Interviewer: What is the target, and where does the binder sit?

Designer: It is a reverse transcriptase-like protein from a Dadabacteria bacterium. The site spans helices and loops, with a tryptophan and leucines bordered by polar and charged side chains. All structures and outcomes here are computed predictions, not laboratory measurements.

Interviewer: The target sequence is: MKTERADDFAVANIDGASKGNPGKSAIGVVITGADGKVISRIKKFIGTKTNNQAEYTALITALRAAANLGKTRLSVKTDSLLLANQMNGLWKVKHPDIAVLFKEAKEAEKLLKEVSISHVRREKNTIADGLANEAIIKYSW

The starting minibinder, 88 residues long, is: DAEEVRRRLREVGDKVVEYAARGLGYGYAFDDLMSLADRRGVELSEEALRVAHRLNDLDVTEGSSEEEKREAEELAERLRDLAVEAVR

This is the structural model for those sequences.
Amino acid sequence: MKTERADDFAVANIDGASKGNPGKSAIGVVITGADGKVISRIKKFIGTKTNNQAEYTALITALRAAANLGKTRLSVKTDSLLLANQMNGLWKVKHPDIAVLFKEAKEAEKLLKEVSISHVRREKNTIADGLANEAIIKYSW
Amino acid sequence: DAEEVRRRLREVGDKVVEYAARGLGYGYAFDDLMSLADRRGVELSEEALRVAHRLNDLDVTEGSSEEEKREAEELAERLRDLAVEAVR
Repeated sequence: MKTERADDFAVANIDGASKGNPGKSAIGVVITGADGKVISRIKKFIGTKTNNQAEYTALITALRAAANLGKTRLSVKTDSLLLANQMNGLWKVKHPDIAVLFKEAKEAEKLLKEVSISHVRREKNTIADGLANEAIIKYSW
Repeated sequence: DAEEVRRRLREVGDKVVEYAARGLGYGYAFDDLMSLADRRGVELSEEALRVAHRLNDLDVTEGSSEEEKREAEELAERLRDLAVEAVR
């Protein structure tokens, strides 16, 4: 029986930011390897979106990025309780535009062998939040 | 500021209460309330989370019994109040 390899595991901290709901929106993603070193930072303006659309877009981006880095196991940390509970099956997805993104996120999960999604306090997610806000500021100038 | 956040949470929370009481489907308002709390960094208590989970699970509609509508309304009122109280 082989143990899990550290180099196929990563942690993603994600955040979606929006100035208004809907409003100018961006995502921030930080992917950290098992050794604690950052292996990817993503910030991207995503146009006019709701807060929830931005959060889901950040998740989808992180899942695809981890797969592209060759990771098979990803632990996702989000400060969106709504996203975490919806993806974990605890809360229903009611908005049709979120349902589309939810389905896309579920398909993206299939790119990996194992995905966990957990809620963290906003204070524990500051780097991803900072990246998202940086992307908004750059495009709001 | 904290007072603005409380006001907005109460406004959205009141919509959850109204829709629950009328059996009009409160799912959109529920999502809006949770999203507002997330965006404003409001730390919901364990009780608020238990209420939110029950309210979401109950998913009352026009066809639900009057007892279920009343339970959903009470849960929505409690959730609204707990969310407002969580603002520091």

The first design changes the binder with H53V+D59E. What happens?

Designer: H53, in helix 3, lies against target W91 and hydrogen-bonds to it. D59, in a loop, forms salt bridges with target K92 and K94. The pair ranks far worse than the start, which remains the current lead. The binder has no reliable placement, and either mutation could be responsible.

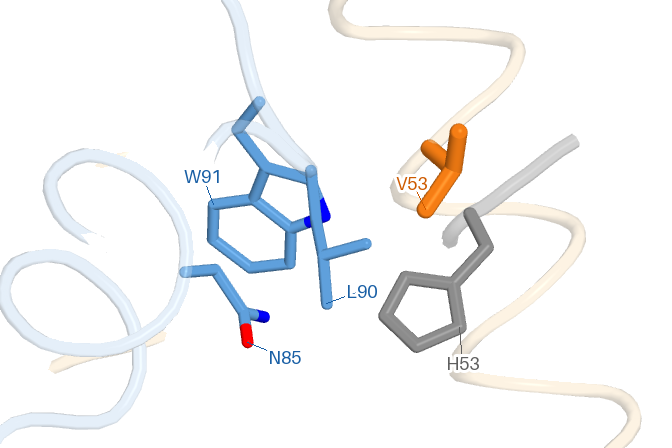
H53V near target N85, L90 and W91, with the old side chain gray, the new one orange and target residues blue. Here and below, any dashes link polar atoms that lie close in one sampled model; the text counts only contacts that most of the models share.

Interviewer: What about M34V+R39K?

Designer: Both sit in helix 2. M34 touches target L82 and W91, while R39 touches target N51 and hydrogen-bonds through its backbone to target R122. Predicted binding is stronger, making this the current lead. V34 keeps both hydrophobic partners, and K39 keeps only the backbone bond. These contacts don't explain the gain.

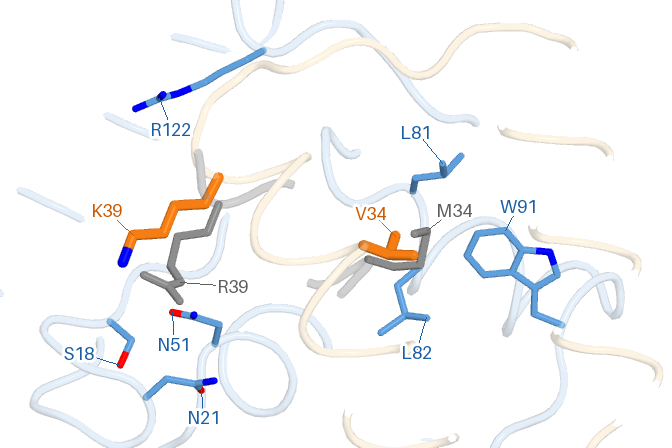
M34V+R39K with target N51, L82, W91 and R122.

Interviewer: And V34E+L44P?

Designer: V34 rests on target L82 and W91, and loop residue L44 grazes target L81. The design ranks far worse and is dropped. No dependable complex emerges. Burying a charge in a hydrophobic patch is probably costly, though proline may also distort the loop.

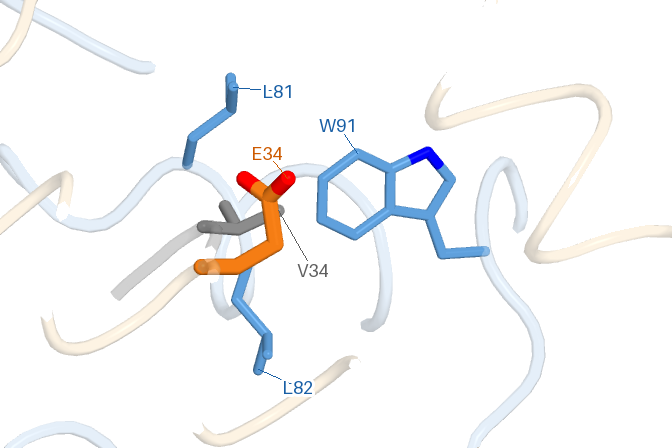
V34E beside target L81, L82 and W91.

Interviewer: What does G27W do?

Designer: G27, in helix 2, only brushes target K94. The ranking is essentially unchanged, so glycine stays. Tryptophan lies against that lysine, and binder N56, L58 and D59 gain contacts with target K92 or K94. Extra contacts need not make a better design.

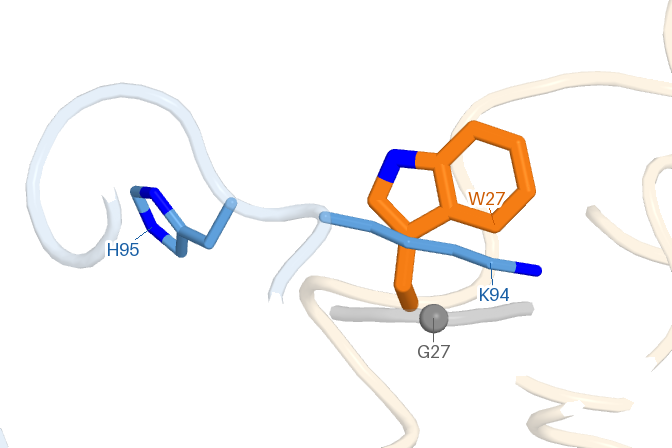
G27W beside target K94 and H95.

Interviewer: How does D31I fare?

Designer: D31, in helix 2, touches target L82. Predicted binding is far weaker, and aspartate stays. Isoleucine looks like a natural partner for leucine, yet the binder finds no convincing position. The site may need a small or polar side chain, given target N52 and Q86 nearby.

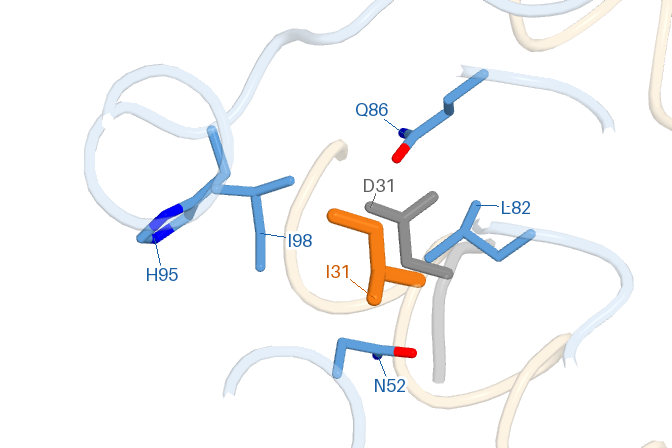
D31I among target N52, L82, Q86, H95 and I98.

Interviewer: And D31V+G41W?

Designer: D31 again starts against target L82, while loop residue G41 has no stable partner. This ranks far worse and is discarded. The complex is too uncertain to read, but the result fits a preference for aspartate at 31, without isolating it.

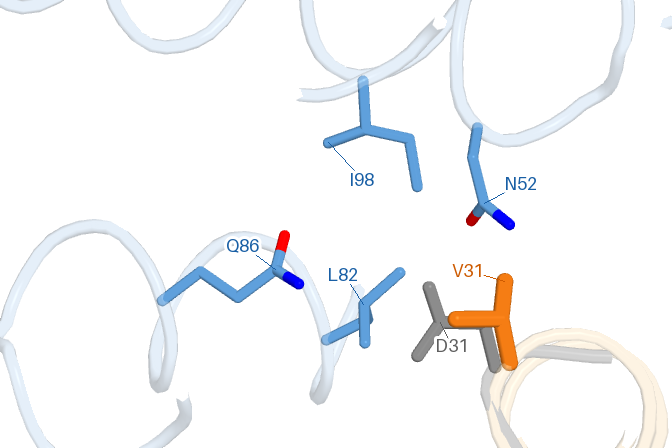
D31V among target N52, L82, Q86 and I98.

Interviewer: What about G41W alone?

Designer: Replacing that glycine, which makes no lasting target contact, ranks worse, so the current lead holds. Tryptophan reaches target R122, but perhaps the loop needs glycine's flexibility. The loss is smaller than with D31V included, suggesting that valine does harm of its own.

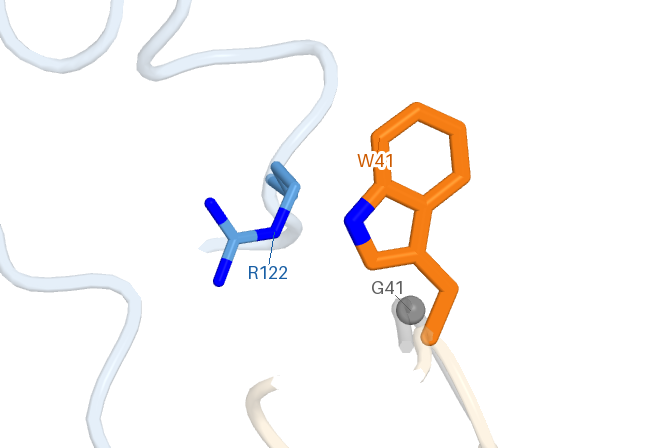
G41W beside target R122.

Interviewer: What comes of V34F+H53W+D59E?

Designer: V34 touches target L82 and W91, H53 contacts and hydrogen-bonds to that tryptophan, and D59 pairs with target K94. Predicted binding is weaker, and none is kept. F34 trades target L82 for L81, W53 moves its hydrogen bond to the backbone of target L90, and E59 switches to target K92. Binder N56 and L58 gain contacts, but S35 loses its bond to target N52. The larger side chains may disturb the fit of helix 2.

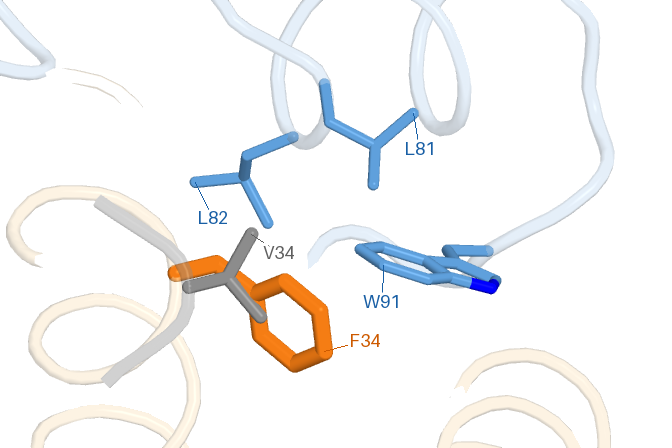
V34F beside target L81, L82 and W91.

Interviewer: Where does D31Y+K39Y land?

Designer: D31 meets target L82, and the backbone of K39 bonds to target R122. The design ranks far worse and is set aside, with no trustworthy placement. Every replacement of D31 so far removes its charge and fares badly, although K39Y may contribute here.

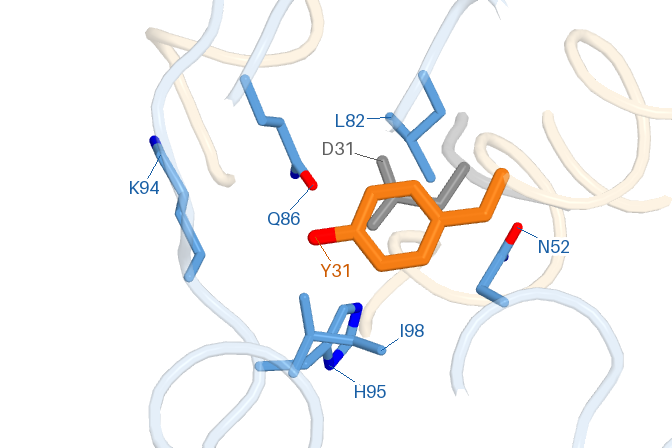
D31Y among target N52, L82, Q86 and H95.

Interviewer: How about F30Y+S35D+E43P?

Designer: In helix 2, F30 touches target W91 and S35 hydrogen-bonds to target N52. Loop residue E43 skims target R121. Predicted binding is much weaker, so the current lead stands. No clear arrangement is predicted. Aspartate cannot donate a hydrogen bond as serine does, which might matter, but the added hydroxyl or proline could also be responsible.

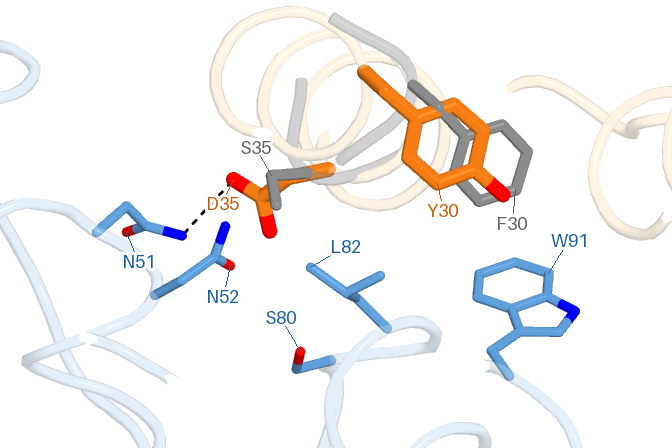
F30Y+S35D with target N52, S80, L82 and W91.

Interviewer: And F30W+V34I?

Designer: Both original residues touch target W91, and V34 also meets target L82. This ranks better and becomes the current lead. W30 and I34 each contact both of those residues, plausibly filling the hydrophobic patch more fully, though their contributions can't be separated. Binder N56 gains contact with target K92 and L58 a backbone bond to target K94, while A52 loses touch with target W91.

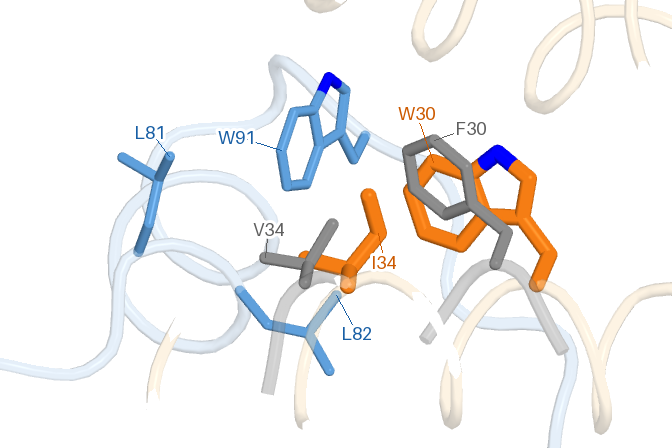
F30W+V34I beside target L81, L82 and W91.

Interviewer: What happens with G27Y+D38S+E71R?

Designer: G27 scarcely reaches target K94. D38, in helix 2, touches target L81 and hydrogen-bonds to the target backbone at L81 and L82. E71, in helix 4, has no regular partner. Predicted binding is stronger, and all three enter the current lead.

Y27 lies along target K94, H95 and P96, S38 keeps the bond to target L81, and R71 stays off the interface. Binder K39 gains a salt bridge with target D79. The ring's broad contact may help, as may removing a negative charge near that aspartate.

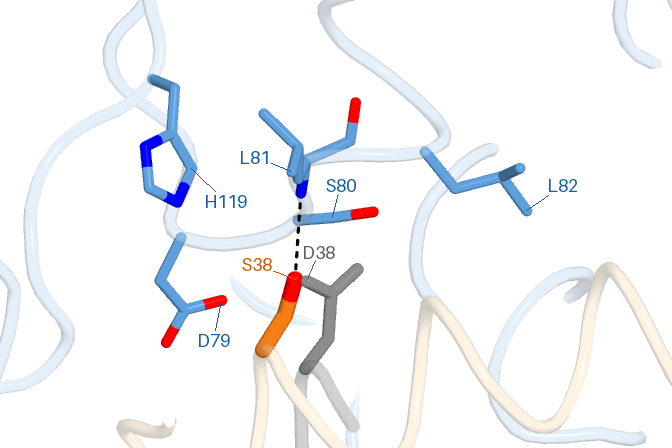
D38S beside target D79, S80, L81 and L82.

Interviewer: What if W30F restores the phenylalanine?

Designer: W30 spans target L82 and W91. The design ranks about level, so tryptophan stays. F30 touches only target W91, which gains binder A52 as a neighbor but loses packing from binder L49 and H53. I34 also reaches target L81. Either ring seems adequate, hinting that isoleucine matters in the earlier gain.

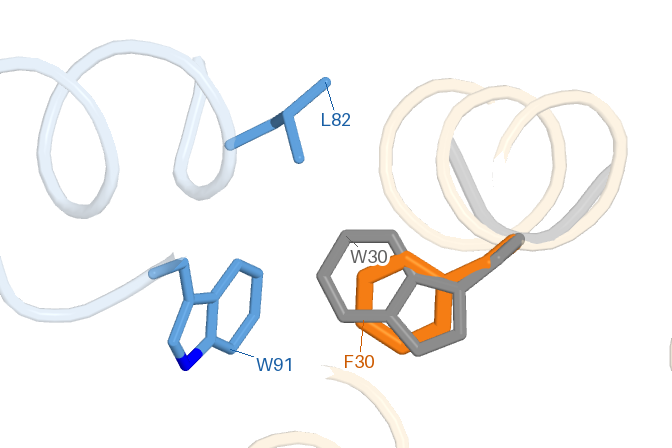
W30F beside target L82 and W91.

Interviewer: And R22K+R40K+D57A?

Designer: R22 in helix 1 and R40 in helix 2 have no consistent target contacts. D57, in helix 3, holds target K92 through a salt bridge and a backbone hydrogen bond. Predicted binding is much the same, and the mutations are not adopted. Alanine keeps the backbone bond, so this salt bridge appears dispensable.

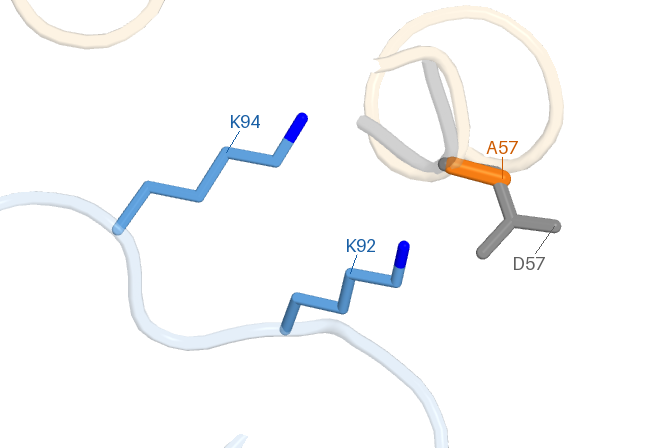
D57A beside target K92 and K94.

Interviewer: How does H53L+N56Q+L58Q do?

Designer: H53 and N56, in helix 3, both touch target W91 and bond to the target backbone at L90 and K92 respectively. N56 also rests against that lysine, and its backbone and that of loop residue L58 bond to target K94. The design ranks far worse and is rejected. Its placement is unresolved. Leucine cannot make histidine's hydrogen bond and glutamine is longer than asparagine, so a closely spaced network may be broken.

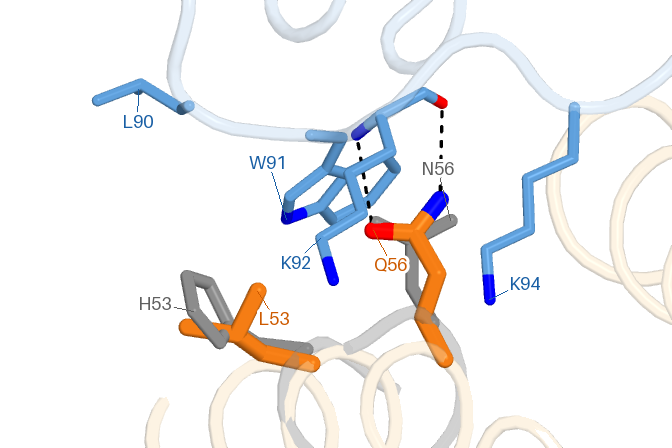
H53L+N56Q with target L90, W91, K92 and K94.

Interviewer: What about V84I?

Designer: V84 sits in helix 4 without a persistent target contact. Predicted binding is far weaker, so valine stays. The binder no longer settles into a credible complex, which the contacts don't explain. The extra methyl group might upset its own packing.

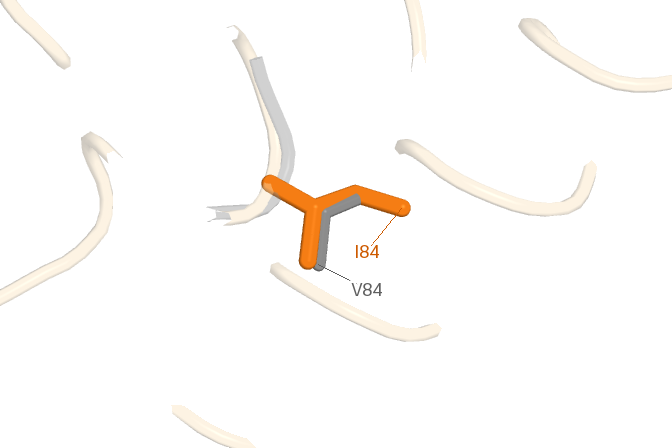
V84I, with the variant laid onto the earlier design's pose and no target residue close enough to draw.

Interviewer: And L9F?

Designer: L9, in helix 1, also lacks a regular target partner. This design ranks better and takes over as the current lead. F9 remains off the interface, while S38 gains a bond to the backbone of target D79 and D57 loses its salt bridge with target K92. Altered packing within the binder may adjust how helix 2 meets the target.

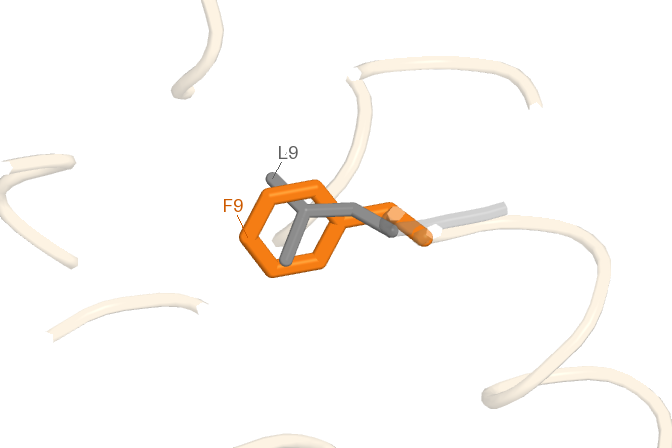
L9F, with no target residue close enough to draw.

Interviewer: What does D59A do?

Designer: D59 forms salt bridges with target K92 and K94. Predicted binding is far weaker, and aspartate is retained. Alanine merely touches target K94, and the binder shifts: Y27 loses that lysine, and I34 loses target L82 and W91. The charge pairing probably helps hold the wider interface in position.

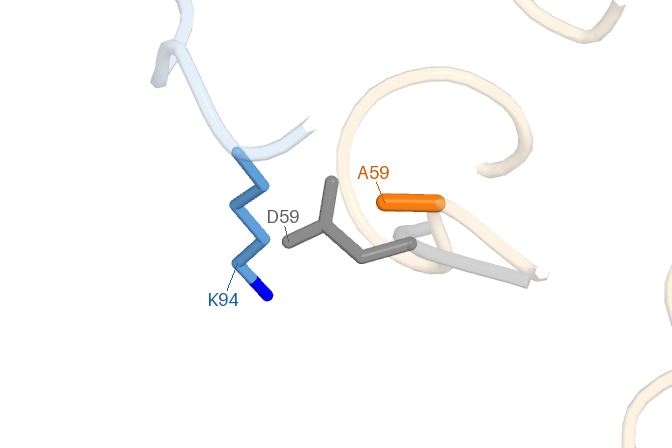
D59A beside target K94, with the old binder laid onto the new pose.

Interviewer: Which design is best overall?

Designer: The one carrying L9F+G27Y+F30W+M34I+D38S+R39K+E71R. It ranks far better than the start, and its interface is predicted with confidence.

Its sequence is: DAEEVRRRFREVGDKVVEYAARGLGYYYAWDDLISLASKRGVELSEEALRVAHRLNDLDVTEGSSEEEKRRAEELAERLRDLAVEAVR

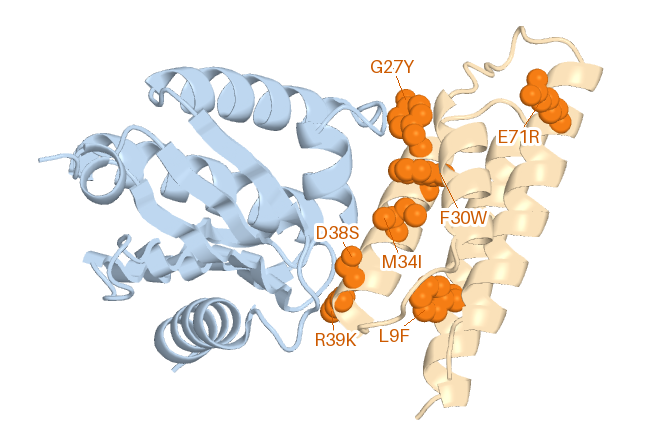
The final complex, with the target pale blue, the binder pale orange and side chains that differ from the start as orange spheres.

Interviewer: So what does this target want from a binder?

Designer: The predictions favor hydrophobic cover for target L82 and W91, from tryptophan or phenylalanine at binder position 30 and a medium-sized branched side chain, such as isoleucine, at 34. Around that patch they favor short polar residues: D31, S35 facing target N52, and S38 bonding to the target backbone. Y27 covers target K94 to P96, though its benefit, like that of S38, is seen only in combination.

Along the target loop from L90 to K94, they favor keeping the hydrogen bonds of binder H53 and N56, and aspartate at 59 to pair with the lysines. They disfavor hydrophobic replacements at 31, tryptophan at 41, loss of charge at 59, and the combinations with glutamate or phenylalanine at 34. Away from the interface, they prefer phenylalanine to leucine at 9 and valine to isoleucine at 84.